Nanobody recognition of 5-carboxymethyl-2-hydroxymuconate Delta-isomerase

A glutamate projecting from a helix, with an aspartate one turn away and small nonpolar residues nearby, marked the site studied here on 5-carboxymethyl-2-hydroxymuconate Delta-isomerase from Rhodobacterales. The binder was a 116-residue nanobody, numbered sequentially rather than by an antibody scheme. Nothing here was measured; every structure and outcome was computed.

Target sequence: MPHIVVEYAGLDLPEGLIEALTEAMAAHPEVPETAVKLRAYRADSFRLLSGETAFVNVTLRLMDTRPEVQHMELADAALAVLETHLPGSCALGVETASIPRSSFRKRGGLSEA

Starting nanobody: QVQLVESGGGLVQPRGSLRLSCAASGFTSSILLVSWYRQAPGKEREMVSTIIIKSGSTNYSDSVKGRFTISRDNAKNTVYLHMNSLKPEDTAVYYCNALVGNGWPWGQGTQVTVSS

Computed backbone of the complex, before any changes:
Amino acid sequence: MPHIVVEYAGLDLPEGLIEALTEAMAAHPEVPETAVKLRAYRADSFRLLSGETAFVNVTLRLMDTRPEVQHMELADAALAVLETHLPGSCALGVETASIPRSSFRKRGGLSEA
Amino acid sequence: QVQLVESGGGLVQPRGSLRLSCAASGFTSSILLVSWYRQAPGKEREMVSTIIIKSGSTNYSDSVKGRFTISRDNAKNTVYLHMNSLKPEDTAVYYCNALVGNGWPWGQGTQVTVSS
Repeated sequence: MPHIVVEYAGLDLPEGLIEALTEAMAAHPEVPETAVKLRAYRADSFRLLSGETAFVNVTLRLMDTRPEVQHMELADAALAVLETHLPGSCALGVETASIPRSSFRKRGGLSEA
Repeated sequence: QVQLVESGGGLVQPRGSLRLSCAASGFTSSILLVSWYRQAPGKEREMVSTIIIKSGSTNYSDSVKGRFTISRDNAKNTVYLHMNSLKPEDTAVYYCNALVGNGWPWGQGTQVTVSS
């Protein structure tokens, strides 16, 4: 982990955004590259009261064993990538979700040591 | 590819002020954000403040909110940390760090000492 969950509507995701998000997460010294996983979901229906025409929201799913400063670092990195790739008419948000290590189960891979 | 050099540290009295500079050189157009960290003797490195270069959006740790201000001068490729109302607990080595595409280079650090 991290798992990156992208929720969006009102536009198609620009070319290169997915790659840039995963690369920015993997650039963090405490993030194993092989642990970075991203998925994106387009909302079928949406409404923004702000007057913006689109949104992209990123949830970073992170183990609860990671210090809060790492949540902040990763969230800031994700927001910087979004701002670089998306127009000002697009509402942007980034949040982190803490996942309990004690209940997490997975198979294989080059896991977090 | 990107080098960061901090300056502006020194010895200061309580309730005094300092301005730190983080000068970037090299491929600076790749810089997405700049952060200040600090590390006091015997403590873990902690985040102080972050600025996103494109938007100018800022974040601060709770320990410095209302006292420190991060700012940028894009013409000089420099990010500043304006430190006011300094306290002895602000004594630390201050580091700048930047996100540059897929790298996170660090500066060498500058010492800030707030005497009692």

In the starting model, the target's glutamate, E73, accepted a hydrogen bond from binder Y37, and its aspartate, D76, accepted one from binder N59. The nanobody's W104 lay against target A27, H28, E73 and A77. Each mutant was built from and compared with the best design so far, called the reference.

1. G101R replaced a CDR3 glycine that grazed target A24. Put simply, the substitution was predicted to leave binding about as it was. The arginine only brushed target E23, apparently too peripheral a contact for the opposite charges to matter, and it was not kept.

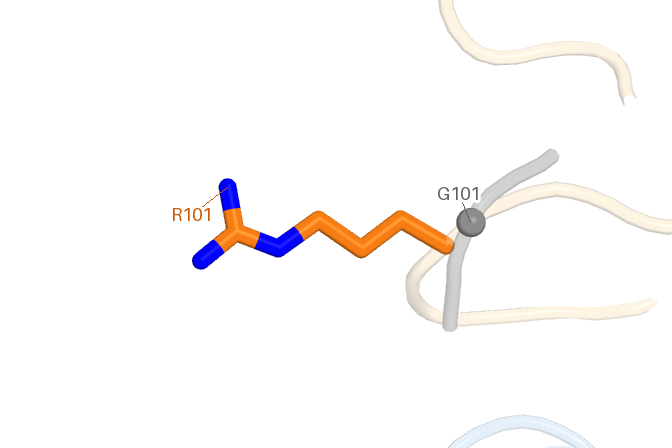
G101R, with the old side chain gray and the new one orange; target residues, blue in these close-ups, are too distant to appear here. Dashes in these pictures mark polar contacts in a single prediction; the text counts only contacts that most of the models share.

2. L32I altered a CDR1 leucine in light contact with target A80, V81 and T84. All told, this mutant was predicted to bind more weakly. It could not be placed reliably on the target and was dropped. Branching closer to the backbone may have suited the loop poorly in this setting.

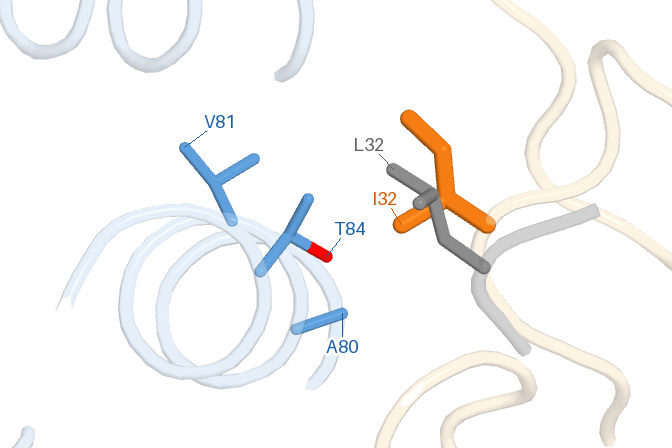
L32I beside target A80, V81 and T84.

3. L32I/I52T combined the same substitution with one in CDR2, where I52 had rested on target L79 and A80. Predicted affinity rose sharply, and the mutant became the reference. The nanobody shifted, leaving T52 against target D76 and I32 just reaching A80. Binder S35 gained a hydrogen bond to E73, L33 packed against that glutamate, and Y37 traded it for target H28, while T50 lost contact with D76. Since L32I alone had been unfavorable, the small, polar threonine probably enabled the new arrangement, although I52T was never tested by itself.

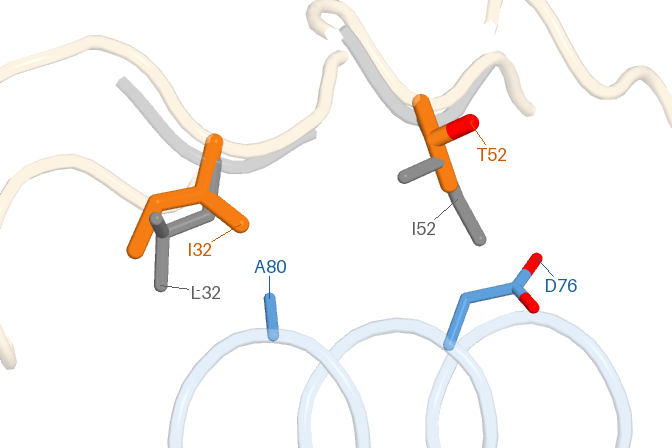
I52T/L32I near target D76 and A80, with the old binder superimposed on the new pose.

4. N97S shortened an asparagine at the base of CDR3 that lightly touched target P29. The effect on the modelled hold was a marked loosening, and the reference stood. The serine skimmed target E73, binder Y37 regained its hydrogen bond to E73, and binder N59 lost its bond to D76. These small exchanges did not readily explain so large a decline.

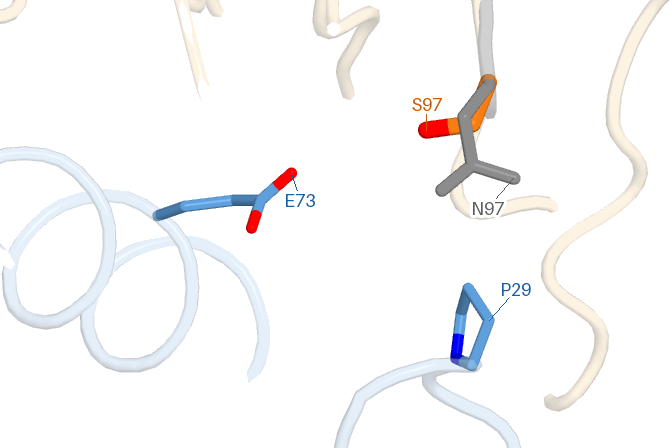
N97S with target P29 and E73.

5. N59P removed a CDR2 asparagine that packed against target M72 and hydrogen-bonded to D76. In short, it was predicted to make the nanobody stick less tightly, and it was set aside. Proline contacted target V69 and M72, and binder T52 took up a hydrogen bond to D76. That compensation seemingly fell short, perhaps because proline also restricts the backbone and lacks the amide hydrogen used to pair strands.

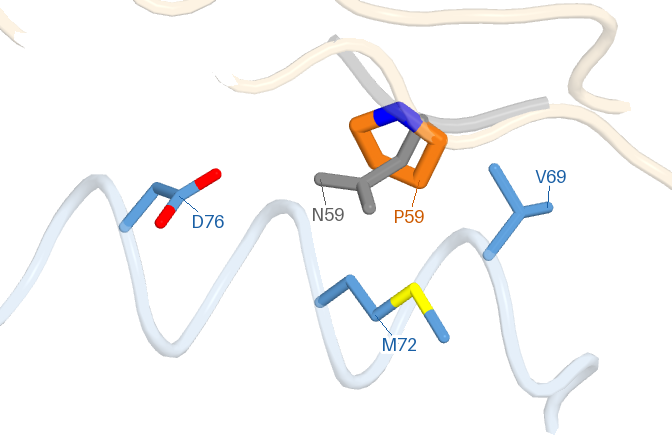
N59P with target V69, M72 and D76.

6. S35T/N97D changed both the serine bonded to target E73 and the asparagine bordering target P29. Overall, the mutant was expected to bind far more weakly and was discarded. No dependable pose emerged. An added methyl group could have crowded the hydrogen bond, or the new carboxylate could have repelled E73; the two effects could not be separated.

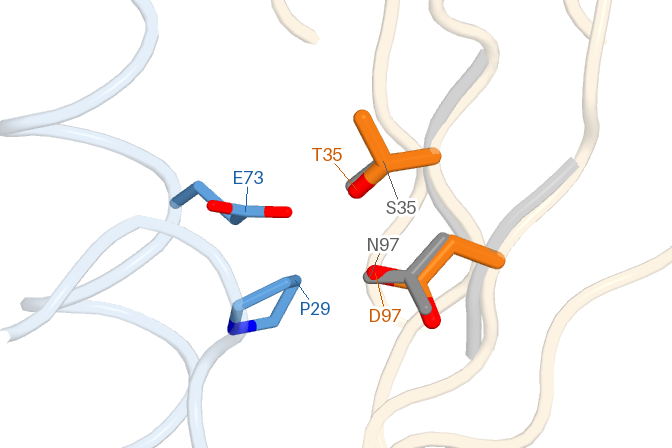
S35T/N97D laid onto the earlier pose, near target P29 and E73.

7. N97F/W104Y replaced the same asparagine together with the CDR3 tryptophan, which bonded to the backbone of target A24 and packed against A27, H28, P29, E73 and A77. Predicted affinity fell steeply, so neither substitution was retained. The model settled on no clear binding arrangement. Tyrosine cannot reproduce the breadth of an indole or the position of its NH, but the bulky phenylalanine may also have contributed.

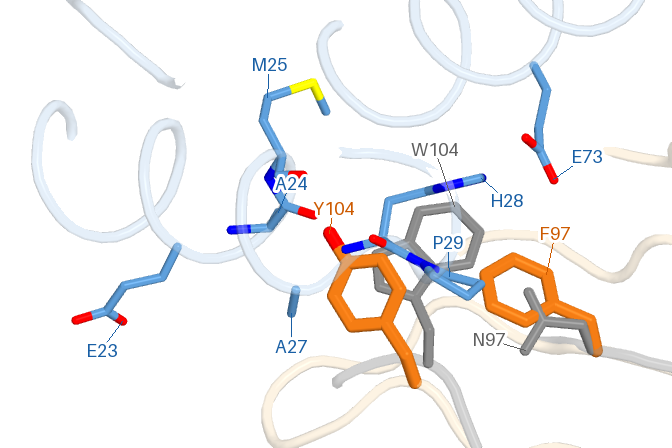
W104Y/N97F laid onto the earlier pose, with target E23, A24, M25, A27, H28, P29 and E73.

8. L33R/N102Q altered a CDR1 leucine lying on target E73 and A77, and a CDR3 asparagine that touched and hydrogen-bonded to target E23. The computed grip became much looser, and the reference was unchanged. The mutant's position was uncertain. Despite the nearby acids, arginine may have been too long and polar for the leucine's place, though the lengthened amide at 102 could have shared the blame.

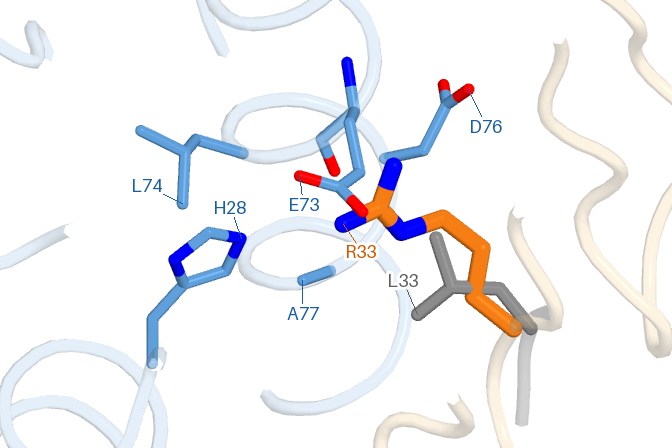
L33R laid onto the earlier pose, with target H28, E73, L74, D76 and A77.

9. S57R lengthened a CDR2 serine that had no persistent contact with the target. Put simply, the substitution was predicted to tighten binding, and this mutant became the reference. The arginine formed a salt bridge with target D76, and binder N97 settled against P29. The likely advantage was that a long, positive side chain reached the aspartate from an unused position without displacing an existing partner.

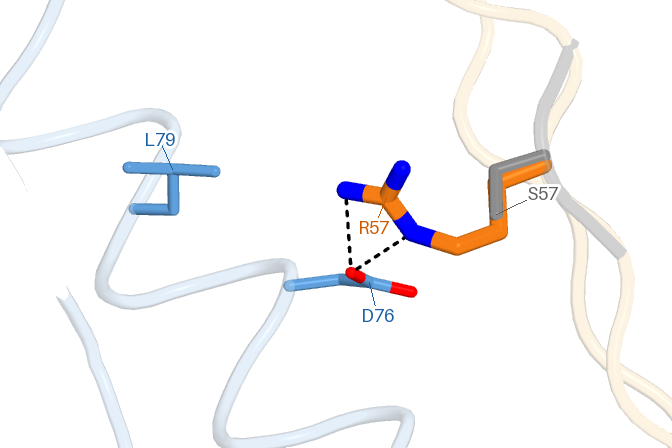
S57R with target D76 and L79.

10. I32P/S35V changed two CDR1 residues, the isoleucine skimming target A80 and the serine bonded to target E73. All told, the mutant was predicted to bind much more weakly and was not pursued. It yielded no trustworthy pose. Valine has no hydroxyl to offer the glutamate, and proline might have distorted the loop, so either could have been responsible.

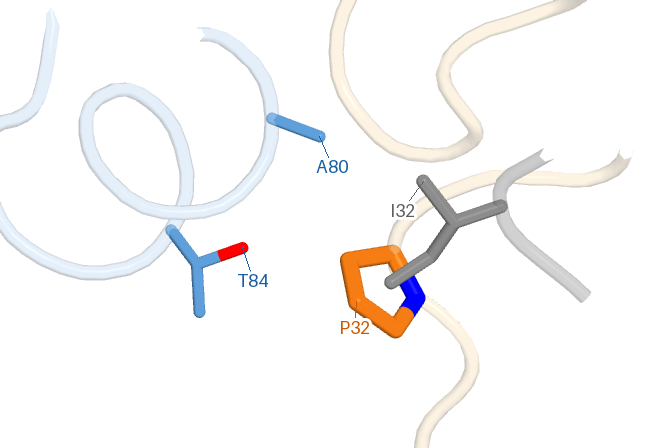
I32P near target A80 and T84.

11. T50R replaced a CDR2 threonine packed against target E73. Predicted affinity dropped greatly, and threonine was retained. The arginine did pack against target D76 and form a salt bridge with it, but the nanobody moved. Binder S35 lost its hydrogen bond to E73, and L33 left E73 and D76. Binder I32 and L33 now lay on A80, and Y37 bonded to E73. A long side chain in this central position apparently gained its charge pairing at the expense of the surrounding fit.

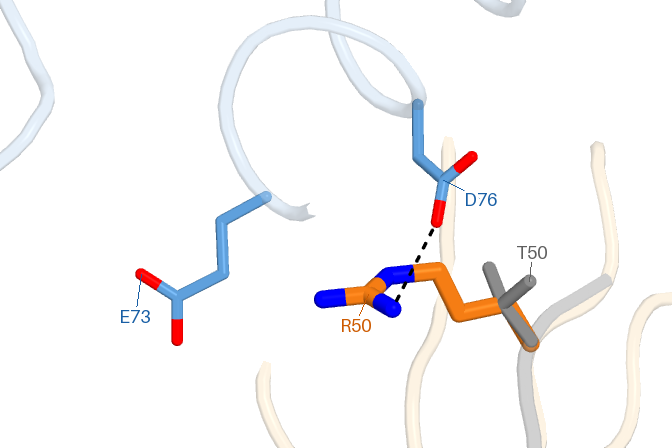
T50R with target E73 and D76, the old binder superimposed on the new pose.

12. L33V/W104N shrank the leucine covering target E73 and D76 and the tryptophan spanning target A24, A27, H28, P29, E73 and A77. The modelled hold slackened drastically, and both substitutions were dropped. No convincing complex was obtained. Together they probably removed too much nonpolar surface, although their individual costs remained unknown.

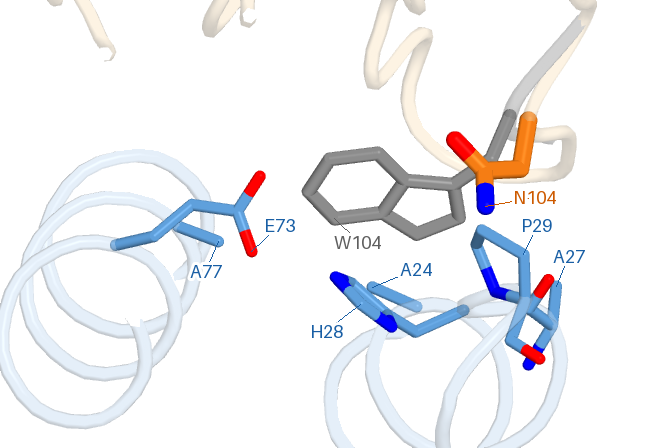
W104N laid onto the earlier pose, with target A24, A27, H28, P29, E73 and A77.

13. L99F exchanged a CDR3 leucine that rested on target A77. In brief, it was predicted to make the nanobody stick more tightly, and it was carried forward in the reference. The ring contacted target A24, A77 and V81, while binder I32 packed against A80 and L33 against A77. Binder N59 and N102 lost their hydrogen bonds to D76 and E23, respectively, and N97 drew back from P29. Fuller coverage of the nonpolar patch between two target helices seemed to outweigh those losses.

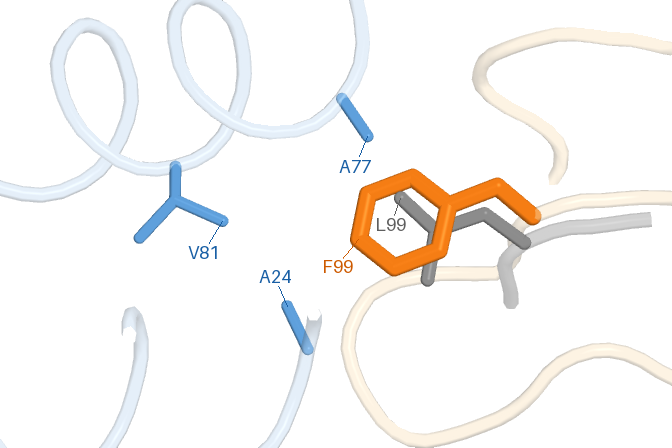
L99F with target A24, A77 and V81.

14. L33M replaced the leucine now lying across target E73, D76 and A77. On balance, the mutant was expected to bind more weakly, and leucine stayed. Methionine touched the same residues, but binder T52 lost its packing against D76. The more flexible, unbranched chain may have filled the space less well, though the contacts gave only a partial explanation.

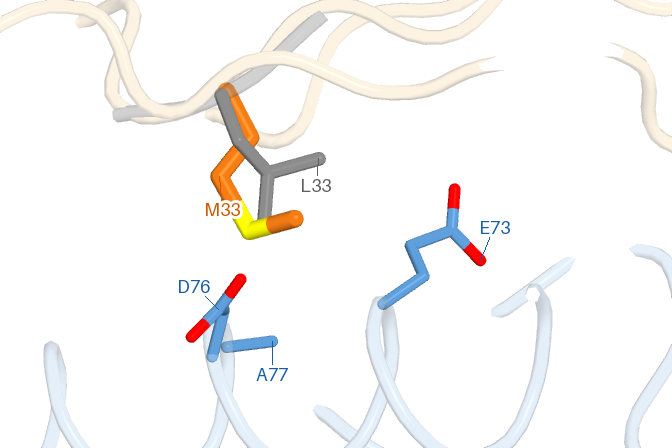
L33M with target E73, D76 and A77.

15. S35E substituted glutamate for the serine hydrogen-bonded to target E73. Predicted affinity declined severely, and the reference stood. The new carboxylate lay close to both E73 and D76, and the pose shifted. Binder L33 lost contact with E73 and A77, and Y37 lost its bond to H28. Replacing a small donor with a larger group of like charge most likely forced the rearrangement.

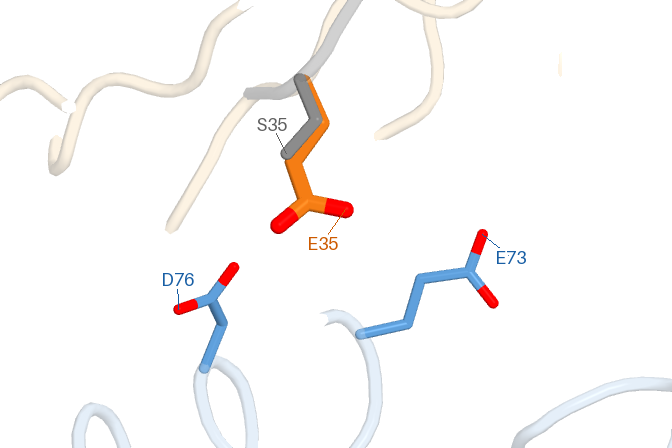
S35E with target E73 and D76, the old binder superimposed on the new pose.

16. L33K/N59L changed the leucine on target E73, D76 and A77 and the asparagine against target M72. The predicted hold was far looser, and the pair was discarded. No pose could be assigned with confidence. Lysine may have been a poor substitute for compact nonpolar packing, as suspected for arginine, but the effect of N59L was not isolated.

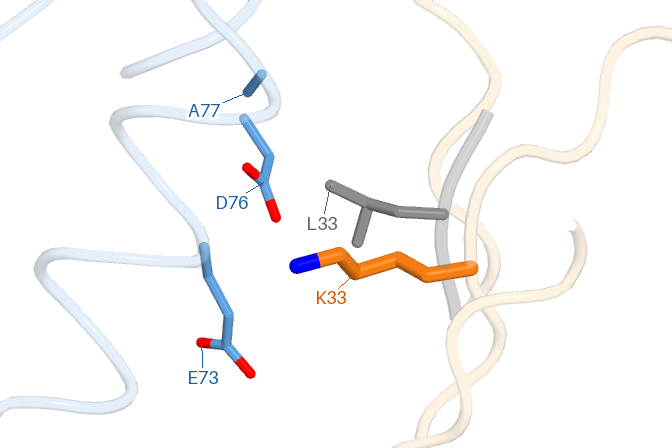
L33K with target E73, D76 and A77.

17. G103T added a side chain to a CDR3 glycine that brushed target A27. Put simply, the nanobody was predicted to stick about as well as before, so the reference was kept. Threonine made no lasting contact, while binder N102 gained a hydrogen bond to the backbone of target A20 and packed against A24. Contacts at this edge of the site appeared to count for little.

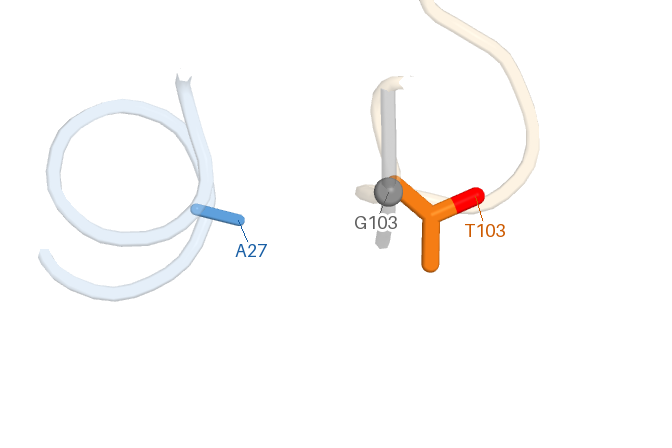
G103T near target A27.

18. L33N/W104Y replaced the leucine over target E73, D76 and A77 and the tryptophan, whose contacts now also included target L74. All told, the mutant was predicted to bind far more weakly and was not adopted. Its placement was unresolved. Both substitutions put smaller, more polar groups at closely packed positions, a plausible cause that could not be pinned on either one.

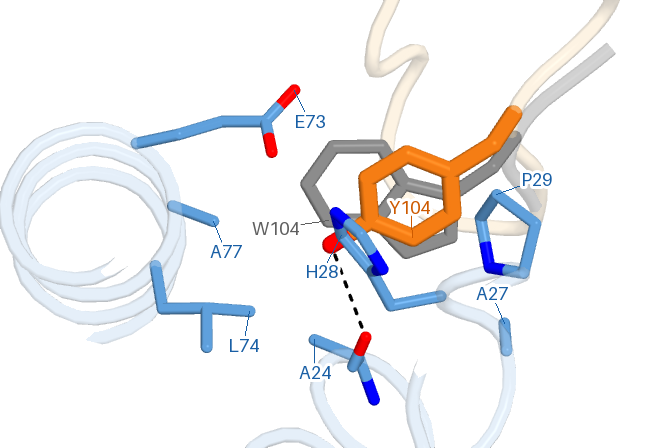
W104Y with target A24, A27, H28, P29, E73, L74 and A77.

19. T52Y enlarged the CDR2 threonine resting on target D76. Predicted affinity fell heavily, and threonine was retained. The model found no reliable pose. The aromatic ring was probably too large for the close approach to this helix, consistent with the earlier gain when isoleucine gave way to threonine alongside L32I.

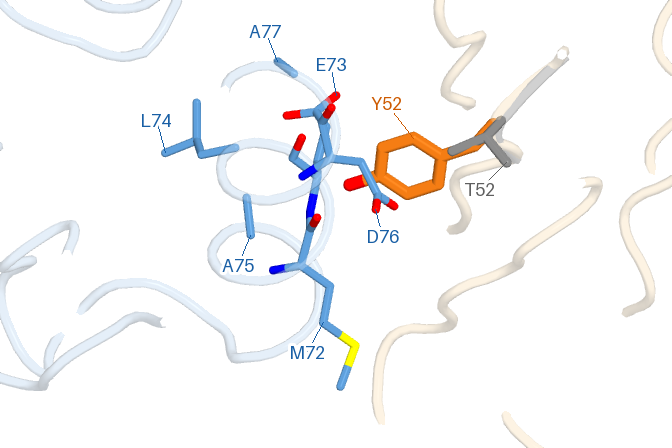
T52Y laid onto the earlier pose, with target M72, E73, L74, A75, D76 and A77.

The best design overall was that of mutant 13, carrying L32I/I52T/S57R/L99F. It was predicted to bind far better than the starting nanobody, and its interface was modelled with confidence.

Final nanobody: QVQLVESGGGLVQPRGSLRLSCAASGFTSSIILVSWYRQAPGKEREMVSTITIKSGRTNYSDSVKGRFTISRDNAKNTVYLHMNSLKPEDTAVYYCNAFVGNGWPWGQGTQVTVSS

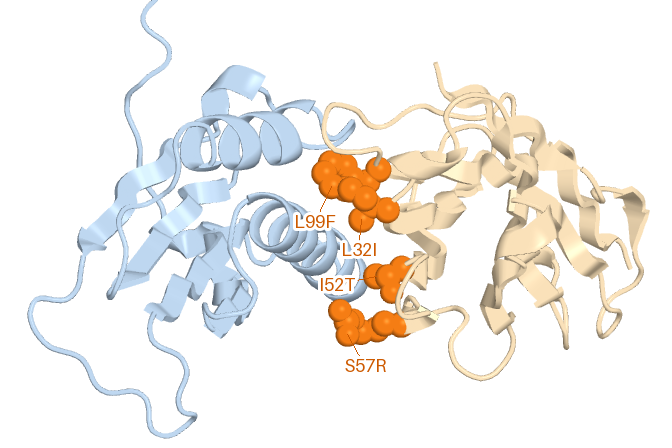
The whole final complex, with the target pale blue, the binder pale orange and side chains that differ from the start as orange spheres.

The predictions favored small hydroxyl-bearing residues facing the target's acidic helix: binder S35 hydrogen-bonded to E73, T50 packed against it, and T52 lay on D76. Binder Y37 bridged target E73 and H28. Positive charge was favored where it could reach an acid without disturbing this fit, as binder R57 did with D76; framework R45 likewise paired with target E30.

The nonpolar surface favored broad rings, with binder F99 over target A24, A77 and V81, and W104 extending from the A24 backbone across A27, H28 and P29 to E73, L74 and A77. Leucine was preferred to methionine at binder position 33, and asparagine was the best residue tried at 59 and 97. Binder I32 on A80, M47 on V69, Q70 and E73, and W106 on P29 completed the packing.

The predictions argued against negative charge at binder position 35, bulk at 50 or 52, and proline at 59. They also disfavored replacing W104 or making position 33 polar, though those changes were tested only in pairs. The substitutions tried at 101 and 103 made little difference. Above all, the models favored keeping the close fit around target E73 and D76 while covering the nonpolar patch beside them.